Designing a minibinder for a peptidase C39-like protein

The target is a peptidase C39-like domain-containing protein from an Alphaproteobacteria bacterium, and this sequence may be one domain of it: MGWFSRFTRFGDAHMVYGQERDNSCGLASIMMVVFKINKLKPGAQALHTENAVIKTFTDTLGYAPQVGTNQAGTTGSELVKVLNKLNVGKWEYHVCGDAGVAGKIIDSVGTDIFSFGSAAIANAIGRGAPIICGTDWDVAGGHWVVVDTVNNFFGSLYASVNDPWDADVHITPIKRGSTVRYIAEKAKTSWDAGGLRHEYAAKPSGGKMSDVVVKVG

The starting binder has 64 residues: MKANKKAVLEALAANPRARRQLAVYQREYANGEVTEEYFWFMVKALVKTTFGPDAIDDDDGELE

In silico complex, binder last:
């Protein structure tokens, strides 16, 4: 699959890595955030191939990542350990709460930026940092994606979700103080000359973005 | 066969969608927001996305 150059209807451009293995979405997300951070640093090295990040993972953790078909994938703690070895800042893993009851309680006593996916995304992008988000699909299973941009369109906020599954950028609305629901579908403004490994159906299952791997320093 | 940098930019500029995305990358490079190495990496990815995976050699960063 490899690297794709994607363009959204908001005019933003994205370098998206298409995962080469069925469960390598976490590693592909690392590759994308490393690219997005290091493009500003003279002489910085990029993780251009999935094999390079697999080697980094194995060297860091002492075991191979479970990225193949029918394997479990990678955990947020594993992604943090790899990112913290890559000289791209300090990273942490957090589980975000629901905006419902938790949102009301937090608003009365103060705001915790990790209690809601929308708050974690807004805070990271406001600091100029990309963020890795974990989606728990309604049906089953999880998925890692990267948000690098939040667009404001007449007061409504939209996250640009760089998705390694189909190597594309999907637009997801976000609301302050709410959970983020991701419904993956092909972006209408992207183009592709072929080479996609995976595609979403026209009506794919949605999911809740409840996990984050976030740059804190 | 190494791709010619001038020819690559001209081919992208002739394609309306690729031209707009190229302009974003060129502006980033001109403003010091990306390194030269990352600029050409992004241009190479744009060529493959626009014209197909076989339009340019897979040799990383080698444009002439």

The structures and binding changes described for each variant are computed predictions, not measurements.

The site spans target strands bearing Trp3, Ser5, Phe7 and Met15, a helix bearing Phe35 and Lys39, and loops around His48 and Trp191. The binder meets it with its second and third helices and the loop between them. Each round makes substitutions in the best binder so far, called the parent.

What happens with Ala18→Phe + Glu28→Leu + Glu33→Asn + Thr50→Asp? The variant is less likely to bind, by the model, and has no reliable pose. It gives up the salt bridge from Glu28 to target Lys39, and adds bulk and charge where Ala18 and Thr50 graze target Trp191. Any of these could contribute, and the starting design stays the parent.

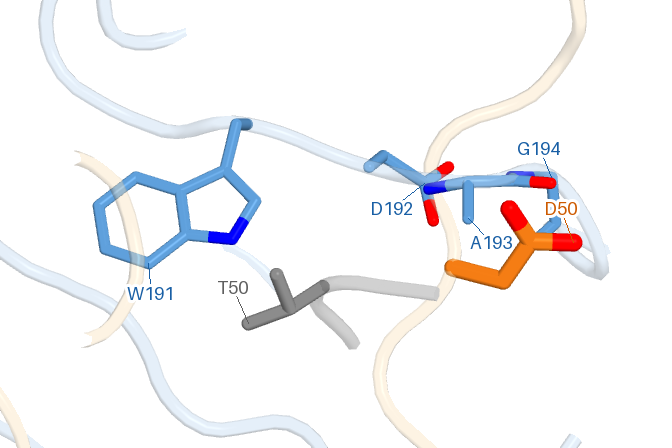
Thr50→Asp laid onto the parent's pose near target Trp191 and Ala193, with the old side chain gray, the new one orange and target residues blue. Each close-up shows one of several predicted models, with close polar atoms joined by dashes; the text follows the consensus of the predictions, so the two can differ.

How does Gln21→Trp + Tyr38→Ser fare? It is about as likely to bind, by the model, and is not kept. On the second helix, Trp21 still touches target Phe7 but loses glutamine's hydrogen bond to target Ser5. On the third, Ser38 trades tyrosine's broad packing for contact with target Lys39 alone, including a backbone hydrogen bond. Binder Thr35 gains a bond to that backbone too, while the Glu28 salt bridge goes, so gains may offset losses.

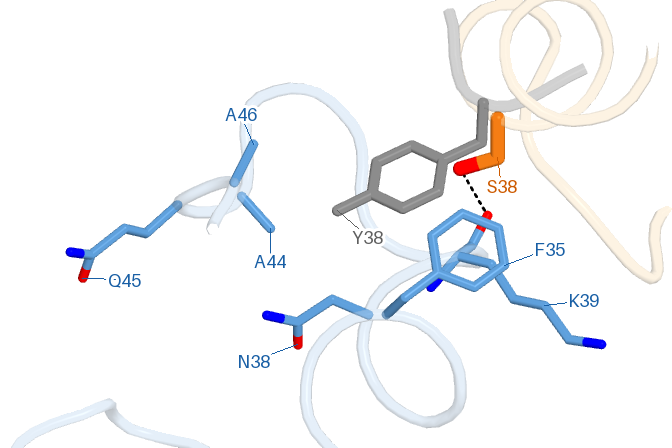
Tyr38→Ser beside target Phe35, Asn38, Lys39 and Ala46.

What about Phe41→Tyr alone, in the third helix? This is expected to be a weaker binder, so it is dropped. The parent's ring sits among target Trp3, Met15, Phe35 and His48, whereas the variant cannot be placed with confidence. Tyrosine adds only a hydroxyl, which suggests that this largely nonpolar pocket lacks room or a suitable partner for it.

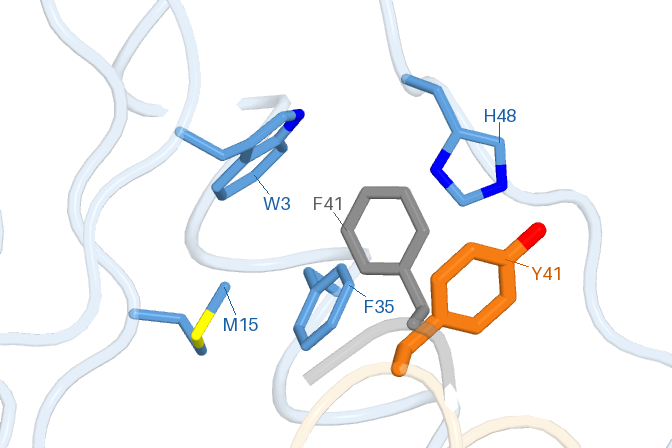
Phe41→Tyr among target Trp3, Met15, Phe35 and His48.

What follows from Arg17→Lys + Met42→Phe? Binding becomes less likely, by the model, and the parent stays. Its Arg17 rests on target Trp191, and its Met42 on target Met15 and Phe35. A rigid ring may fit there less well than flexible methionine, but with two changes and no dependable pose, that is conjecture.

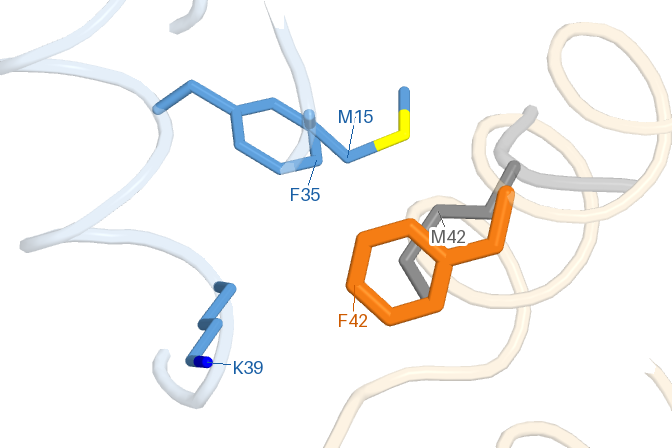
Met42→Phe near target Met15, Phe35 and Lys39.

Where does Arg17→Trp + Gln21→Trp + Tyr38→Gln + Ala45→Ser lead? The variant is expected to be a weaker binder and is set aside, its placement uncertain. Two large rings might crowd the surface around target Phe7 and Trp191, and serine brings polarity where Ala45 meets target Trp3 and Met15. The round cannot separate these effects.

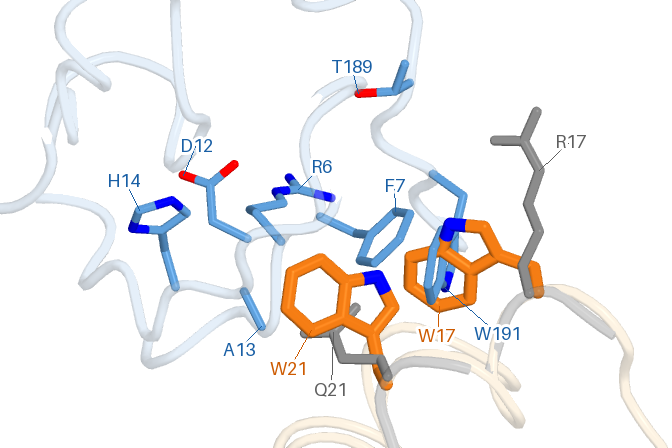
Gln21→Trp + Arg17→Trp laid onto the parent's pose near target Arg6, Phe7 and Trp191.

What does Ala7→Lys + Glu37→Tyr do? It makes the design more likely to bind, by the model, and both substitutions are carried forward. Position 7, in the first helix, has no steady target contact before or after. Glu37, in the third, has none either, but Tyr37 lies against target Gln45 and hydrogen-bonds to target His48 and the Ala46 backbone. Neighboring Tyr38 also gains packing and hydrogen bonds along this target loop. The new ring and hydroxyl are the plausible cause, though the two changes arrive together.

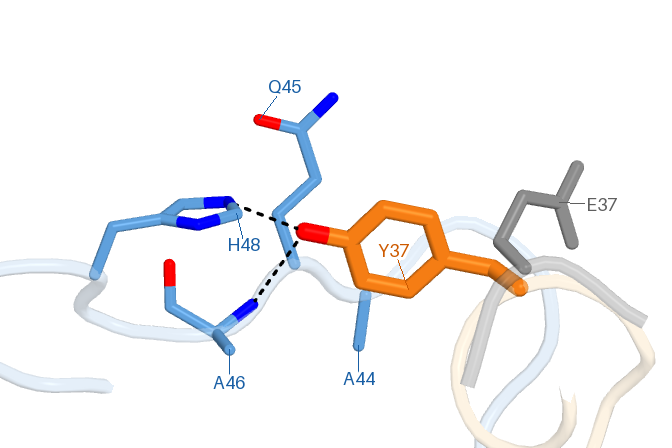
Glu37→Tyr beside target Gln45, Ala46 and His48.

And if Tyr37→Asp is made alone? A weaker binder is expected, so tyrosine stays. The short acidic side chain keeps none of tyrosine's contacts, and binder Tyr38 loses its packing against target Ala44. This isolates the value of Tyr37, probably its reach and its ability to pack and hydrogen-bond at once.

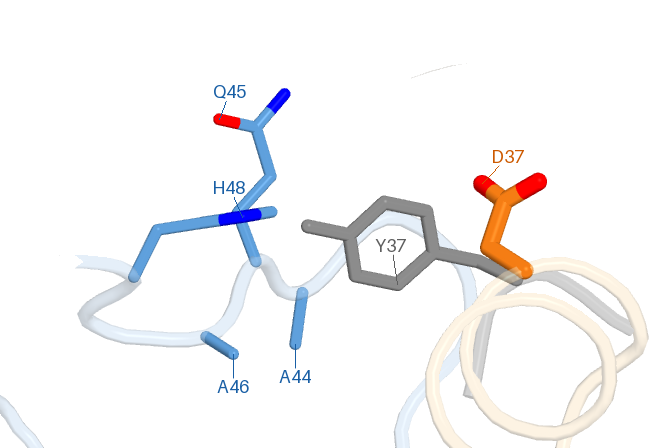
Tyr37→Asp beside target Ala44, Gln45, Ala46 and His48.

How does Arg17→Leu + Tyr37→Glu compare with the parent? By the model, it is less likely to bind, and it is discarded. Leu17 loses arginine's contact with target Trp191, and Glu37 only grazes target His48. Binder Tyr38 and Phe41 also lose some packing against that target loop, suggesting that a longer acid is still no substitute for the ring.

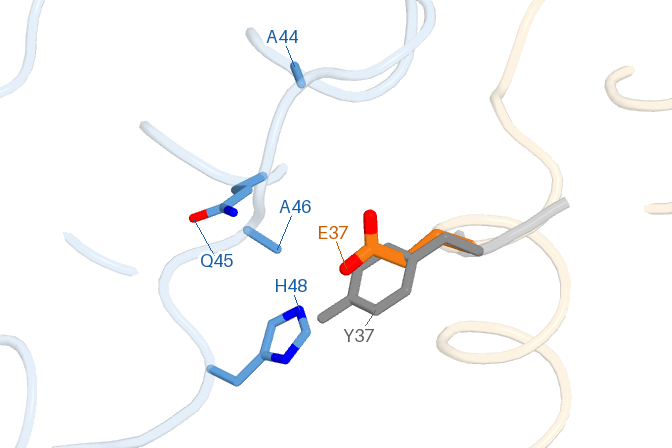
Tyr37→Glu near target Gln45, Ala46 and His48.

What comes of Arg17→Thr by itself? Predicted binding is essentially unchanged, and the parent is retained. The contact with target Trp191 disappears, as does the salt bridge from Glu28 to target Lys39. Neither seems essential in this parent.

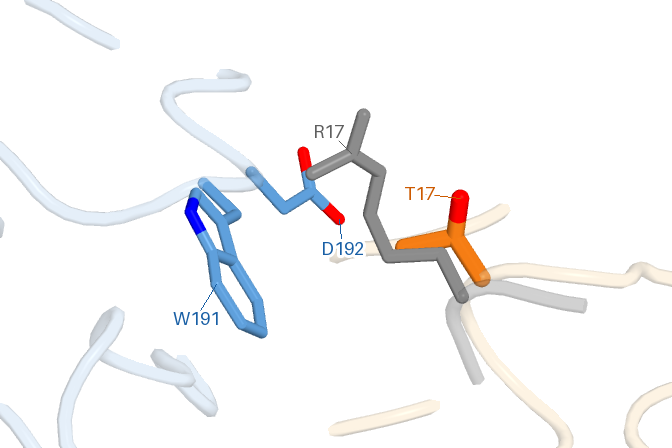
Arg17→Thr near target Trp191 and Asp192.

What about Glu33→Ala, in the loop between the second and third helices? This is expected to be a stronger binder and becomes the parent. Alanine removes a negative charge and shortens the side chain, but both residues merely brush target Lys39 and Leu40. The contacts do not explain the gain.

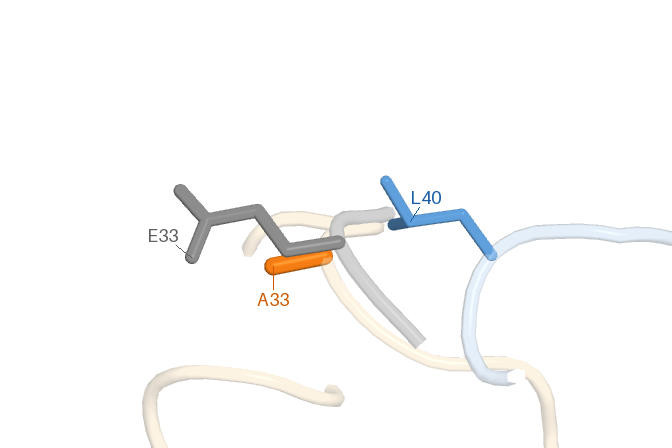
Glu33→Ala beside target Leu40.

How does Ala3→Pro + Tyr25→Phe + Ala33→Glu + Tyr37→Glu turn out? It is far less likely to bind, by the model, and is rejected. Phe25 still lies against target Ser5 and Ala13 but lacks the hydroxyl for the hydrogen bond to Ser5. Glu37 loses tyrosine's hold on the target loop, while position 3 stays out of contact. Two favorable changes are reversed here, so the loss cannot be assigned to Phe25 alone.

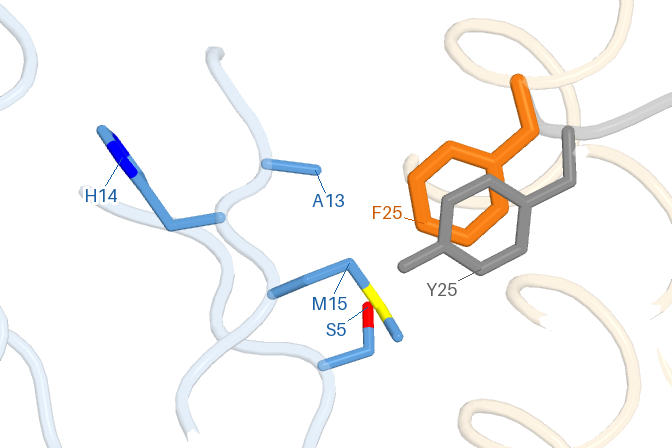
Tyr25→Phe near target Ser5, Ala13 and Met15.

What results from Gly32→Phe + Tyr37→Arg + Phe41→Met + Met42→Tyr? The expectation is a much weaker binder, and nothing is kept. In the parent, Phe41 and Met42 share target Met15 and Phe35, while Tyr37 holds the adjacent loop. Reshaping all three probably spoils that fit, although no trustworthy pose shows how.

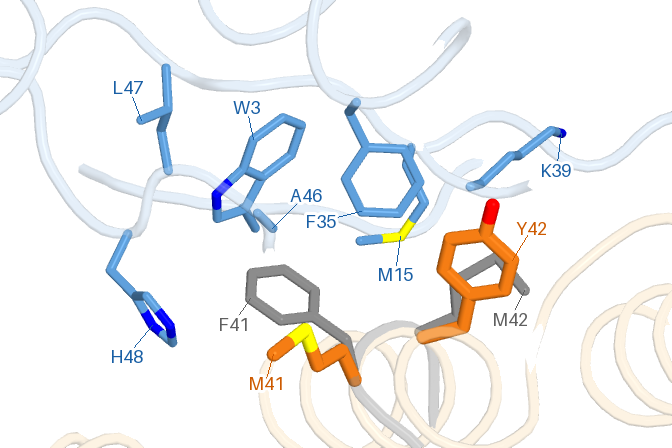
Met42→Tyr + Phe41→Met laid onto the parent's pose among target Trp3, Met15, Phe35 and His48.

What is the effect of Arg20→Lys + Thr35→Lys + Asp54→Lys + Ile56→Leu? The design is more likely to bind, by the model, and all four pass into the new parent. Lys20 lies against target Phe7, as arginine does. Lys35 gives up threonine's contacts with target Lys39 and Leu40, and loop positions 54 and 56 remain out of steady contact. Elsewhere, Tyr38 gains a hydrogen bond to the target Ala44 backbone, while Tyr37 loses packing against target Ala46. These mixed changes offer no clear explanation and single out no substitution.

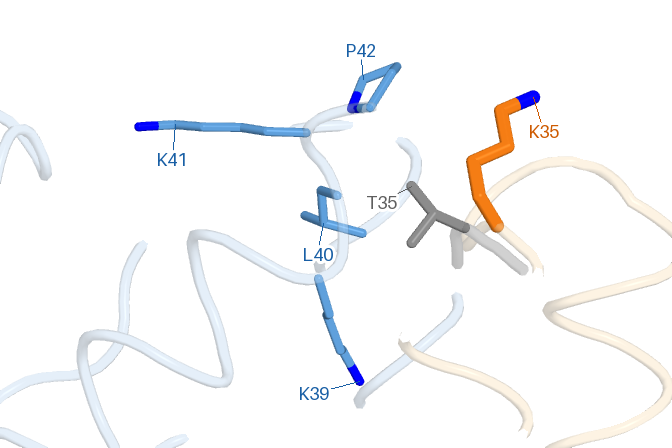
Thr35→Lys near target Lys39, Leu40 and Pro42.

How does the binder respond to Val24→Met + Glu28→Val + Val34→Asp + Tyr37→His? Binding is much less likely, by the model, and the parent stands. Its Val24 touches target Ala13, and both Glu28 and Val34 engage target Lys39. Methionine may crowd the first spot, and histidine may fall short of tyrosine's hydrogen-bond partners, but the variant's pose is too uncertain to tell.

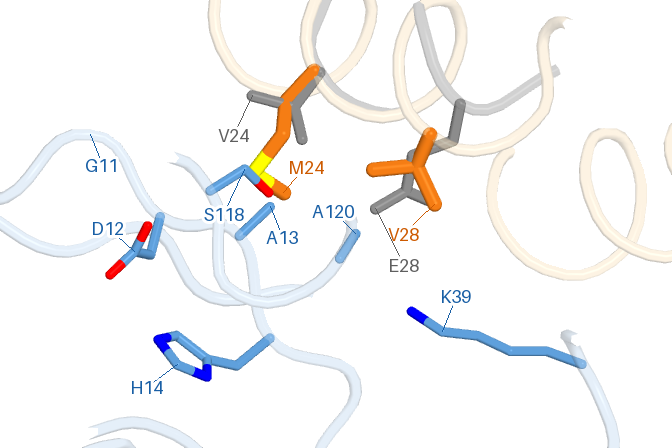
Val24→Met + Glu28→Val laid onto the parent's pose near target Ala13, Lys39 and Ala120.

What happens with Lys20→His + Tyr37→His + Phe41→Pro + Thr49→Gln? This variant is expected to be a far weaker binder and is dropped, with no credible pose. Three contacting residues of the third helix change together. Proline is a reasonable suspect, since it removes the ring from the pocket at target Trp3 and Phe35 and tends to disrupt helices, but its share is unknown.

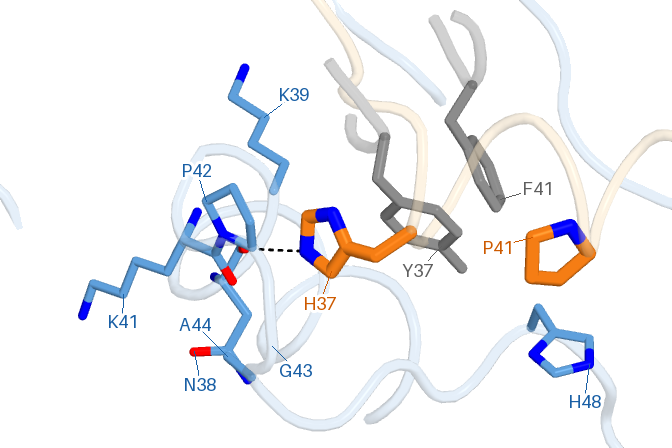
Tyr37→His + Phe41→Pro with target Asn38, Lys39, Ala44 and His48.

And Ala3→Lys, near the binder's amino terminus? The model finds it about as likely to bind as the parent, which is kept. Neither side chain makes steady contact with the target, consistent with a neutral change.

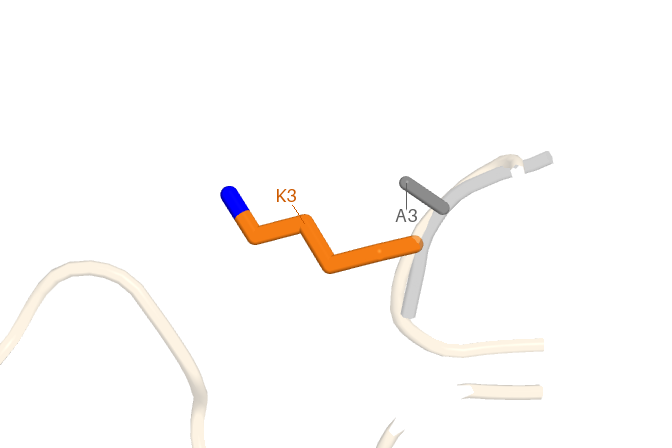
Ala3→Lys, with no target residue close enough to draw.

What does Val24→Gln + Ala33→Ile + Val34→Lys + Thr49→Gln bring? By the model, the variant is far less likely to bind, and it is not adopted. Polar side chains replace the valines that rest against target Ala13 and Lys39, and isoleucine adds bulk where Ala33 meets target Ala124. The parent's Thr49 touches target Phe4 and hydrogen-bonds to the backbones of target Ser5 and Ala193, an arrangement that longer glutamine may not preserve. Without a reliable pose, the cause stays open.

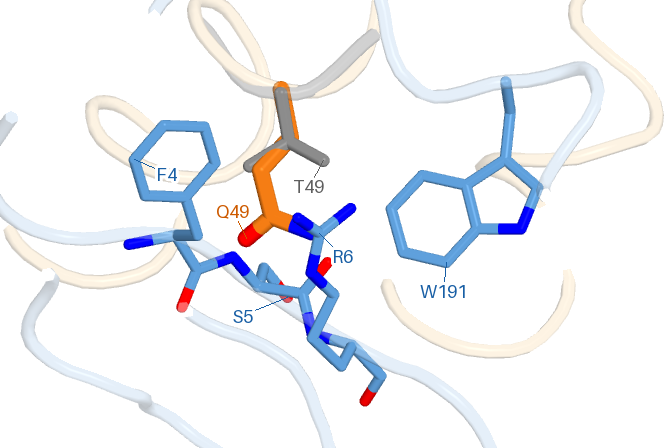
Thr49→Gln laid onto the parent's pose near target Phe4, Ser5 and Trp191.

The best design overall carries Ala7→Lys + Arg20→Lys + Glu33→Ala + Thr35→Lys + Glu37→Tyr + Asp54→Lys + Ile56→Leu. It is expected to be a much stronger binder than the start, and its interface is predicted with confidence.

Its sequence is: MKANKKKVLEALAANPRARKQLAVYQREYANGAVKEYYFWFMVKALVKTTFGPKALDDDDGELE

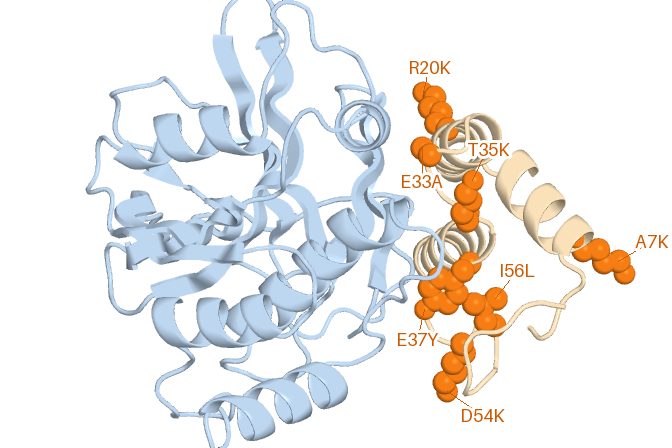
The final complex, with the target pale blue, the binder pale orange and side chains that differ from the start as orange spheres.

Against this target, the predictions favor an interface centered on the binder's third helix. Phe41, Met42 and Ala45 supply nonpolar side chains for the patch formed by target Trp3, Met15 and Phe35. Tyrosine at 37 adds packing and hydrogen bonds along the target loop from Gln45 to His48, assisted by Tyr38, while small, polar Thr49 bonds to the target backbone. On the second helix, Gln21 and Tyr25 offer hydrogen bonds to target Ser5, and Val24 covers target Ala13. Alanine is favored over glutamate at binder position 33.

The clearest things to avoid, by the predictions, are an acid at binder position 37 and an added hydroxyl at 41. Rings at 42, longer side chains at 24 or 49, and charges at 34 also look unfavorable, but appear only alongside other changes. There seems to be more freedom at positions 3 and 17, and the neutral paired change at 21 and 38 shows that even a residue with broad contacts may be replaceable.